# A minibinder on a halobacterial acyl-CoA dehydrogenase

The surface our binder covered was mostly helical. One helix offered an exposed tryptophan, isoleucines and a low spot at a glycine. Beside it lay a cluster of arginines and lysine, and beyond that a loop carrying a phenylalanine. This surface belongs to an acyl-CoA dehydrogenase family protein from Halobacteria, and our sequence may be just one domain of it.

Target sequence: MGEIDRGFQTAMNWIGAGRIKIAASAVGSSQYLLDLATDYARDRETFGKPIGHRQGISFQLADLATDIEQVRQLYRYAAWKIDSGKRARKEESMAKLRGAQLNNDAADVAMQVYGGAGFMKDTPIERQYRSARVLRIFEGTDEIQKRTIARELI

Starting binder, 87 residues: SDEEAMEILKEILEILKEGGGSEESLEKILKILAKNIHSLELDVLSEIADIYDYYGGDEDKLEKAIFEMKQVDDEEERFKIVEKYLQ

Backbone model:
């Protein structure tokens, strides 16, 4: 009587898959931005060396790569809990919260590495800004996720 | 389209800011969903659920209504689902 059918659990928790999709999309977009920024930092030279050899740039790229992996593992954990028939509402909100923050950070780092070139219309970076707009629809998006997380703790 | 989804989310946010998770707000939201459900992706639907919950709505009730509406191609039949979830 208390055992949850995997099919029944999937029907009752499918909105959670939407939150995980948002986090995964943010990770995918952030990874793409990291790849673009890394390629540019390797290829663009000033003073006879790739700009990626500057610690101010390379450390930002390293931080971004680390954050990407953290959010990837978090949303995979949330997905595993759902696939296991467990509720993952806290983890869904954690992944969504960190994913949105990560995507903003990735865009900022990529723009900094590209400089003025990143603002040109129809560049890969500019397209990523447009494609992420649905994830950032209203003020207070972070607060919504934080309230849910806190509710699950308290 | 992304633009249409954004407009729908803004409309729902305004409904919730004005009326909270009230039954009147739920009715307005369900009517918007009944009309638009097949143009809305799962991630957008999850955003609607999140803001509805934030403003004091019953997220489980909304989720069940959305699930039923997704199973129905005919708009008129989806509007019948609205009535089901208001009582």

Every structure here was modelled, and every verdict on binding is a prediction from the modelled interface, not a measurement.

The binder's third helix ran across the site, flanked by its first and fourth. A script chose the changes, always to the binder, and each round was built on the running best and compared with it.

## 1. L42E and S46D

We began on the binder's third helix, with L42E and S46D. L42 had rested against the target's W14, A17 and G18, and S46 against G18.

The predicted loss was large, and both changes were dropped. The model could no longer place the binder reliably, so there were no new contacts to read. Pressing carboxylates against a largely nonpolar surface probably cost them their water without supplying partners.

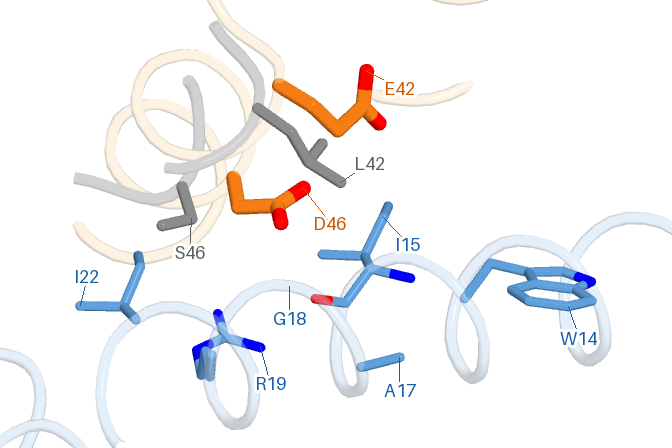
Binder changes L42E and S46D near target W14, A17 and G18, with old side chains in gray, new ones in orange and target residues in blue. Each close-up shows one of several predicted models, with close polar atoms joined by dashes; only those that persist from model to model count as bonds in the text.

## 2. D60E

Next, D60E lengthened an acidic side chain on the binder's fourth helix. The aspartate had made no consistent contact with the target.

Predicted affinity was essentially unchanged, and the starting design remained the running best. The glutamate did reach the target's M12, but that contact apparently added little.

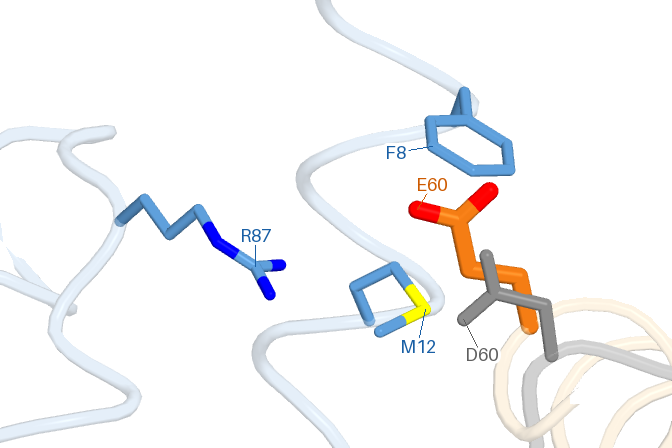
Binder change D60E with target F8, M12 and R87.

## 3. D43E and F67Y

This round paired D43E with F67Y. The binder's D43 had lain against target K21 and I22, and its F67 against target W14.

Predicted affinity was higher, and the pair became part of the running best. E43 kept the same neighbors, while Y67 shifted to the target's G7 and A11. The longer acid may have fitted better beside the lysine, or the tyrosine may have covered useful surface; this round could not separate them.

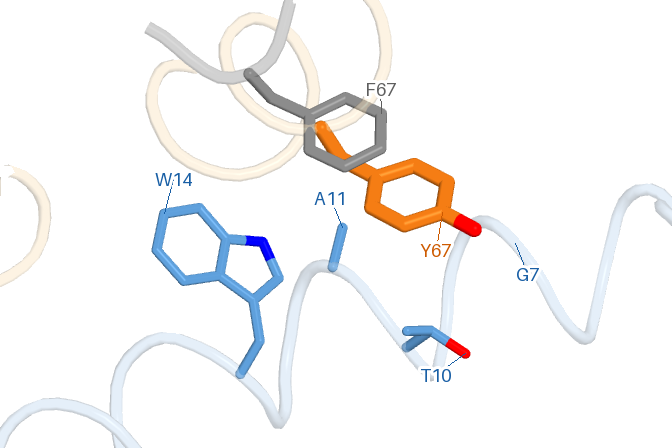
Binder change F67Y with target G7, T10, A11 and W14.

## 4. S46T and E59A

Then came S46T and E59A. The binder's S46 had sat against target G18, and its E59 had formed salt bridges with target R19 and R89.

The result was a large predicted loss, and neither was kept. T46 touched the target's G18, R19 and I22, while A59 lost steady contact. The binder's D50 also lost its bridge to R89, although its E63 gained one to R19. Leaving R89 short of partners could explain the drop, as could fitting a branched side chain into a tight spot.

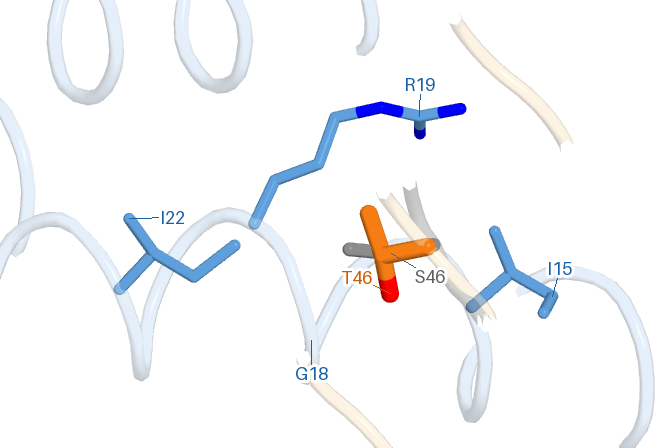
Binder change S46T with target I15, G18, R19 and I22.

## 5. D2E

D2E was made near the start of the binder's first helix. D2 had touched target V134 in the starting model, but had no stable contact in the running best.

The prediction hardly moved, and D2 stayed. The glutamate only grazed V134, suggesting that this position was too peripheral for extra length to matter.

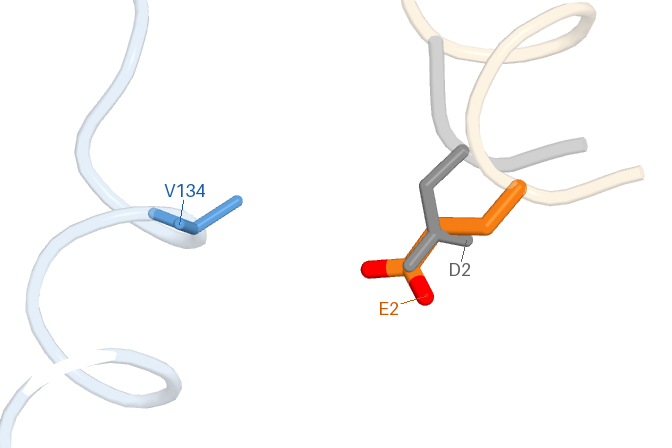
Binder change D2E with target V134.

## 6. E43M

E43M exchanged an acid for a flexible, nonpolar side chain. The binder's E43 had been lying against target K21 and I22.

There was no appreciable change in predicted affinity, so the glutamate remained. Methionine touched the same residues, with some reshuffling of contacts elsewhere. A negative charge was apparently dispensable here, at least when replaced by a side chain able to lie along lysine's carbon chain and the isoleucine.

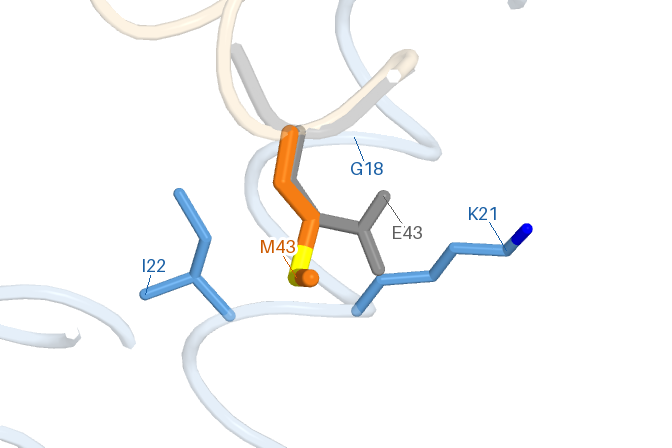
Binder change E43M with target G18, K21 and I22.

## 7. I51V and E63W

Here I51V trimmed one side chain and E63W enlarged another. The binder's I51 had contacted target F138, and its E63 target I15.

Predicted affinity was lower, and the pair was set aside. V51 still met F138, and W63 reached both W14 and I15, but the binder's L45 lost contact with W14. The bulky ring may have disturbed existing packing, or valine may have covered F138 less fully.

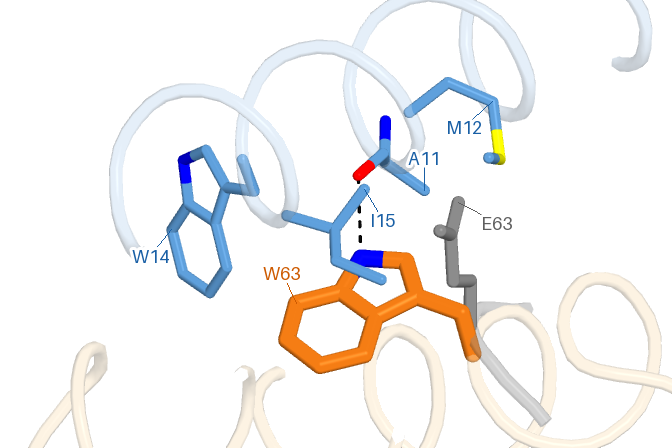
Binder change E63W with target A11, M12, W14 and I15.

## 8. L42Y, S46N and D53Y

L42Y, S46N and D53Y all fell on the binder's third helix. L42 had touched target W14 and G18, S46 had touched G18, and D53 had formed salt bridges with target R89 and R151.

Predicted affinity fell sharply, and all were discarded. Yet new hydrogen bonds appeared: Y42 to the target's backbone at W14 and G18, N46 to its I15 backbone and K96, and Y53 to its R87, E152 and R151 backbone. Meanwhile, D53's salt bridges were gone, and the binder's E43 and E47 slipped off K21 and I22, respectively. The larger residues probably forced a poorer fit that hydrogen bonds could not repay.

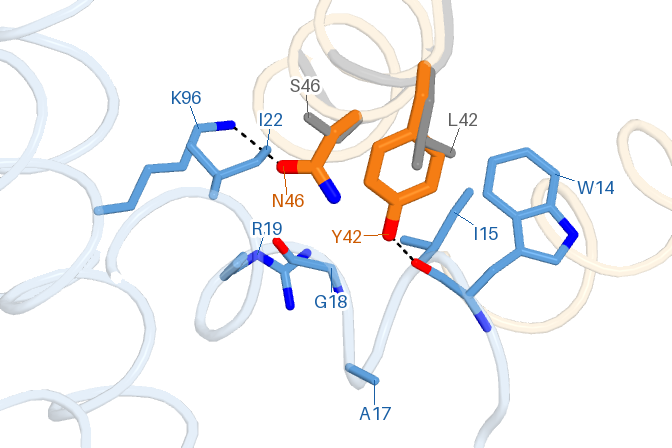
Binder changes L42Y and S46N with target W14, I15, G18, I22 and K96, the old binder overlaid on the new pose.

## 9. E47Y

E47Y stood alone. The binder's glutamate had leaned on target I22 and formed a salt bridge with target K96.

This gave a predicted loss, and E47 was retained. Tyrosine lay against K96 and hydrogen-bonded to the backbone of target L135, but gave up the salt bridge and the I22 contact. New bridges elsewhere did not compensate, which suggests that the lysine preferred a charged partner here.

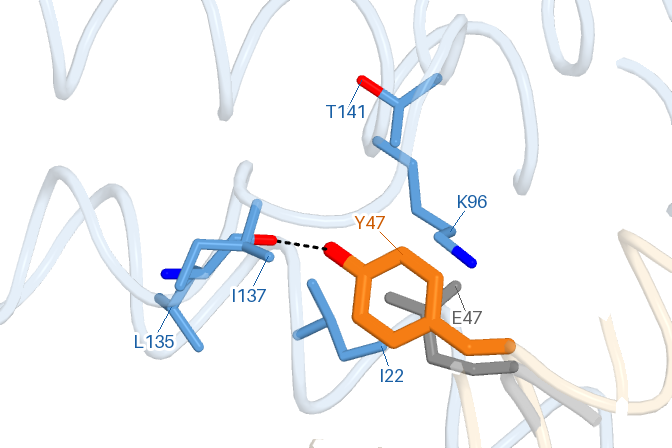
Binder change E47Y with target I22, K96 and L135.

## 10. E47Q and E59Y

E47Q and E59Y each neutralized a binder acid. E47 had contacted target I22 and paired with K96, while E59 had paired with R19 and R89.

Predicted affinity came out lower, leaving the running best as it was. Q47 kept I22 but lost K96; Y59 hydrogen-bonded to R19 and rested against R89. The blame cannot be divided, but together with rounds 4 and 9 this suggested that neutral residues were poor substitutes for acids facing the basic cluster.

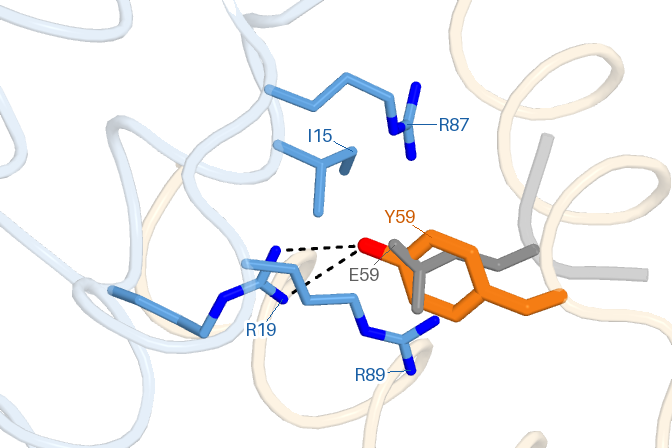
Binder change E59Y with target R19, R87 and R89.

## 11. A49S, D60E and F79L

This round combined A49S, D60E and F79L. The binder's A49 had touched target I15, D60 had just brushed target M12, and F79, on the fifth helix, had no consistent target contact.

Together they produced a predicted gain and entered the running best. S49 only skimmed the target's I15 and R19, E60 met F8 and M12, and L79 stayed out of the interface. The binder's E63 gained a bridge to R19, and its D53 gained a backbone hydrogen bond with R147 while losing its bridge to R89. D60E alone had been neutral on the starting design, so a subtle resettling by the combination is plausible, but the contacts single out no cause.

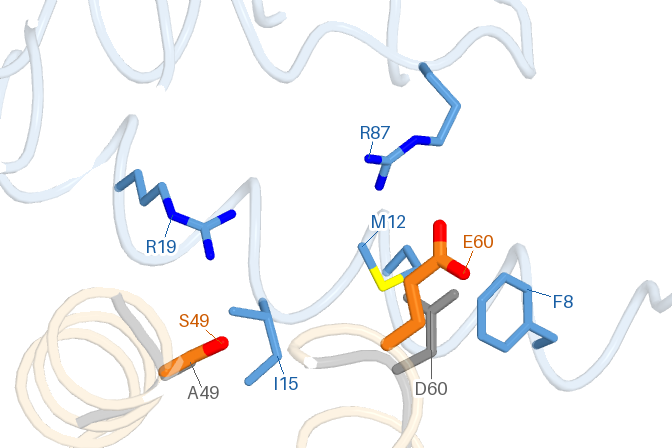
Binder changes D60E and A49S with target F8, M12, I15 and R19.

## 12. Y54E

Y54E replaced an aromatic residue on the binder's third helix. The tyrosine had rested against target I144 and R147.

Predicted affinity was far lower, and Y54 stayed. The glutamate still touched I144 and even formed a salt bridge with R147. The broad ring had probably covered the isoleucine and the flank of the arginine in a way that an ion pair could not replace.

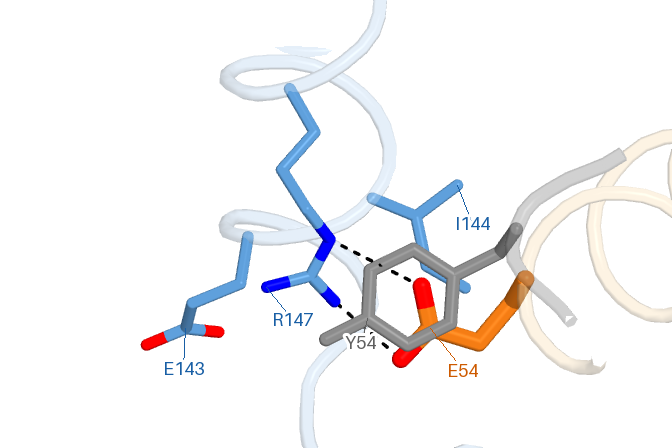
Binder change Y54E with target E143, I144 and R147.

## 13. L9V, D50E and E63M

Next were L9V, D50E and E63M. The binder's L9 had touched target F138. D50 had bridged to target R19, R89 and K96 and hydrogen-bonded to Q145, while E63 had touched M12 and I15 and bridged to R19.

A large predicted loss followed, and none was carried forward. V9 and M63 kept their nonpolar contacts, but M63 could not form the R19 bridge. E50 held its other partners but lost R89, and the binder's D53 lost its backbone hydrogen bond with R147. A weakened charge network is a likely explanation, though the smaller valine may also have contributed.

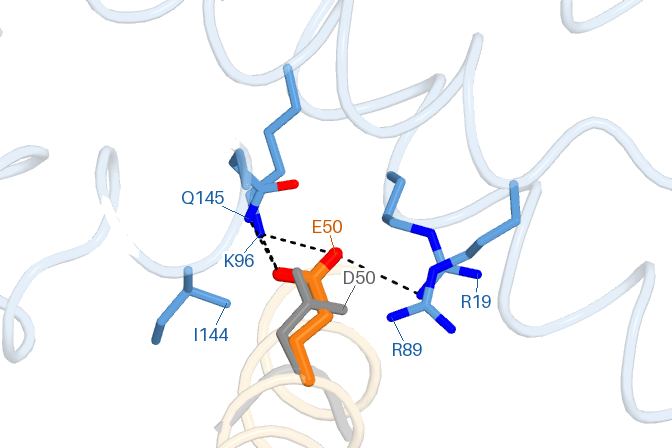
Binder change D50E with target R19, R89, K96 and Q145.

## 14. E43Q and E60D

E43Q was tried with E60D. The binder's E43 had touched target K21 and I22, by now with a salt bridge to K21, and its E60 had touched target F8 and M12.

The pair lowered predicted affinity and was dropped. Q43 kept its neighbors without the bridge, and D60 made only glancing contact with target M12 and R87. The binder's E63 also lost M12, and its D53 the backbone bond with R147. Removing the charge at 43 and varying the length at 60 had each been neutral earlier, so the cause may lie in the combination or its new surroundings.

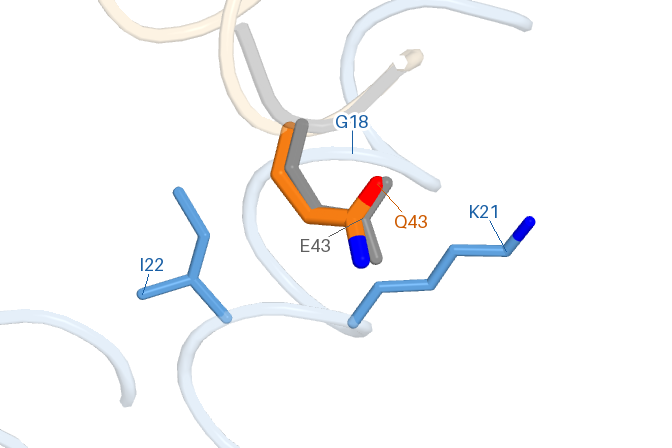
Binder change E43Q with target G18, K21 and I22.

## 15. L13E

L13E put an acid on the binder's first helix, where leucine had rested against F138 in the target's loop.

Predicted affinity rose, and this became the running best. E13 kept the F138 contact and hydrogen-bonded to the backbone of target E139, despite lying near that residue's like charge. The binder's K17 gained a salt bridge to E139, its L9 reached I137 and its E47 reached F138, although E43 lost its bridge to K21. Glutamate probably helped anchor the loop, with K17 offsetting the repulsion.

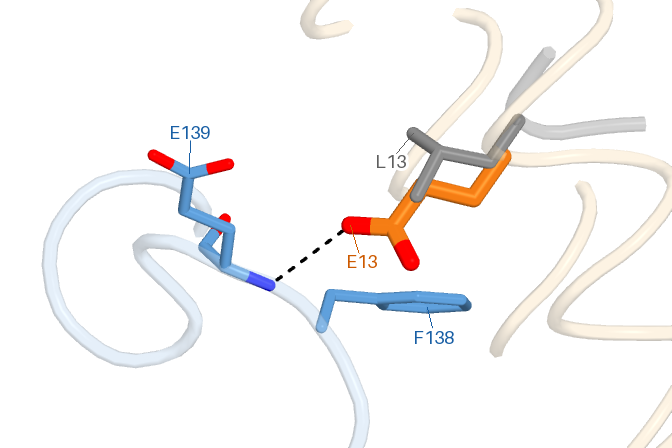
Binder change L13E with target F138 and E139.

## 16. K70T

K70T shortened a side chain on the binder's fourth helix. The lysine had lain against target W14.

The model predicted a loss, so K70 was kept. Threonine still touched W14, but across the interface the binder's E13 and K17 lost their bonds to target E139, and its E47 left F138. Lysine's long chain may have helped seat the binder, though the local contacts do not explain these distant effects.

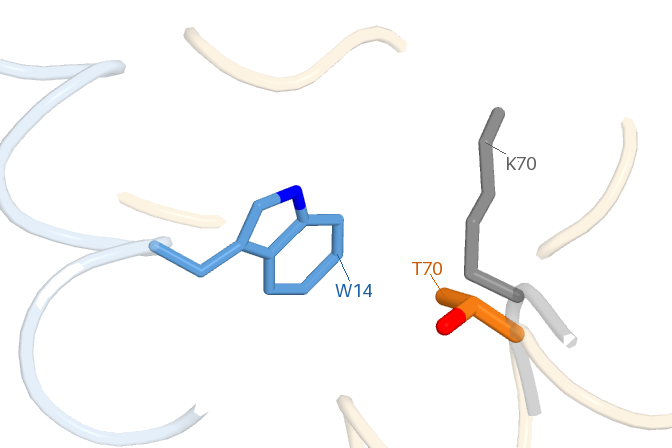
Binder change K70T with target W14.

## 17. L42W and E60V

L42W was combined with E60V. The binder's L42 had nestled against target W14, I15, A17 and G18, and its E60 had touched target M12.

Predicted affinity was lower, and neither was adopted. W42 kept W14 and I15 but lost A17 and G18, and V60 scarcely reached M12. The binder's L45 and I66 came away from W14, and its Y67 from T10, although E43 regained its bridge to K21. The large ring may have propped the surfaces apart, but its effect was not isolated.

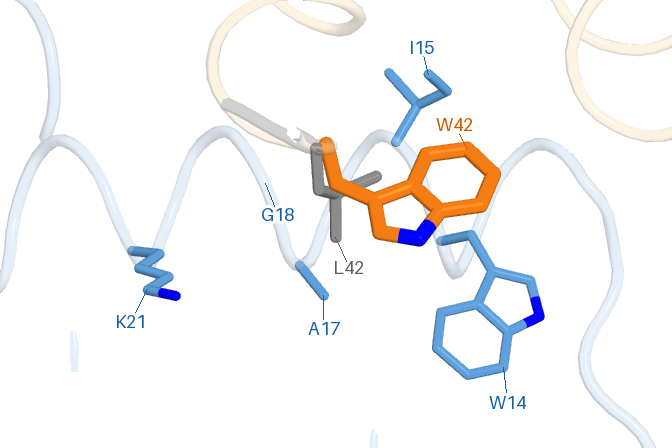
Binder change L42W with target W14, I15, A17 and G18.

## What this target wants

The best design overall came from round 15. It carried L13E, D43E, A49S, D60E, F67Y and F79L, and its predicted affinity was far higher than at the start, with a confidently modelled interface.

Final binder: SDEEAMEILKEIEEILKEGGGSEESLEKILKILAKNIHSLELEVLSEISDIYDYYGGDEEKLEKAIYEMKQVDDEEERLKIVEKYLQ

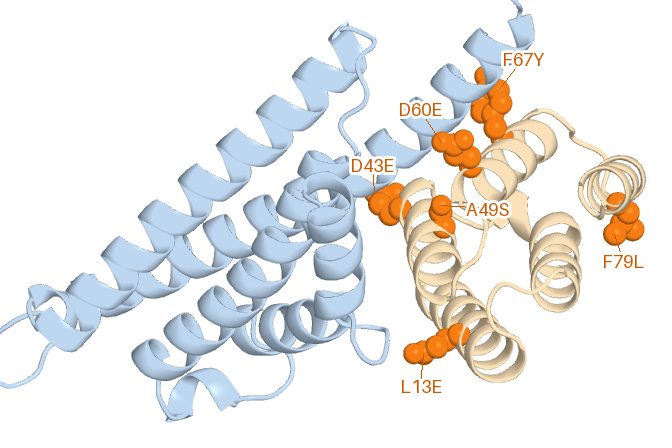
The whole final complex, with the target in pale blue, the binder in pale orange and side chains that differ from the start as orange spheres.

Around the target's W14 and G18, the predictions favored close, largely nonpolar packing, supplied by binder L42, L45, I66, Y67 and the long chain of K70, with a small serine at 46. Every replacement at 42 or 46 accompanied a predicted loss, though always alongside other changes.

Facing the target's R19, R89 and K96, they favored acids: glutamates at binder positions 47, 59 and 63, and aspartate at 50, with D53 serving R147 and R151 nearby. Of these, only 47 was tested alone. At binder position 54, tyrosine against target I144 and R147 was strongly preferred to glutamate.

At the target's loop, the predictions favored binder L9 and I51 against F138, and a glutamate at 13 that could bond to the E139 backbone, with K17 alongside. Binder positions 2, 43 and 60 tolerated the substitutions tried singly.

The predictions argued against bulk or charge near the target's G18, against stripping acids from around its basic cluster, and against trading broad packing for an attractive-looking hydrogen bond or salt bridge.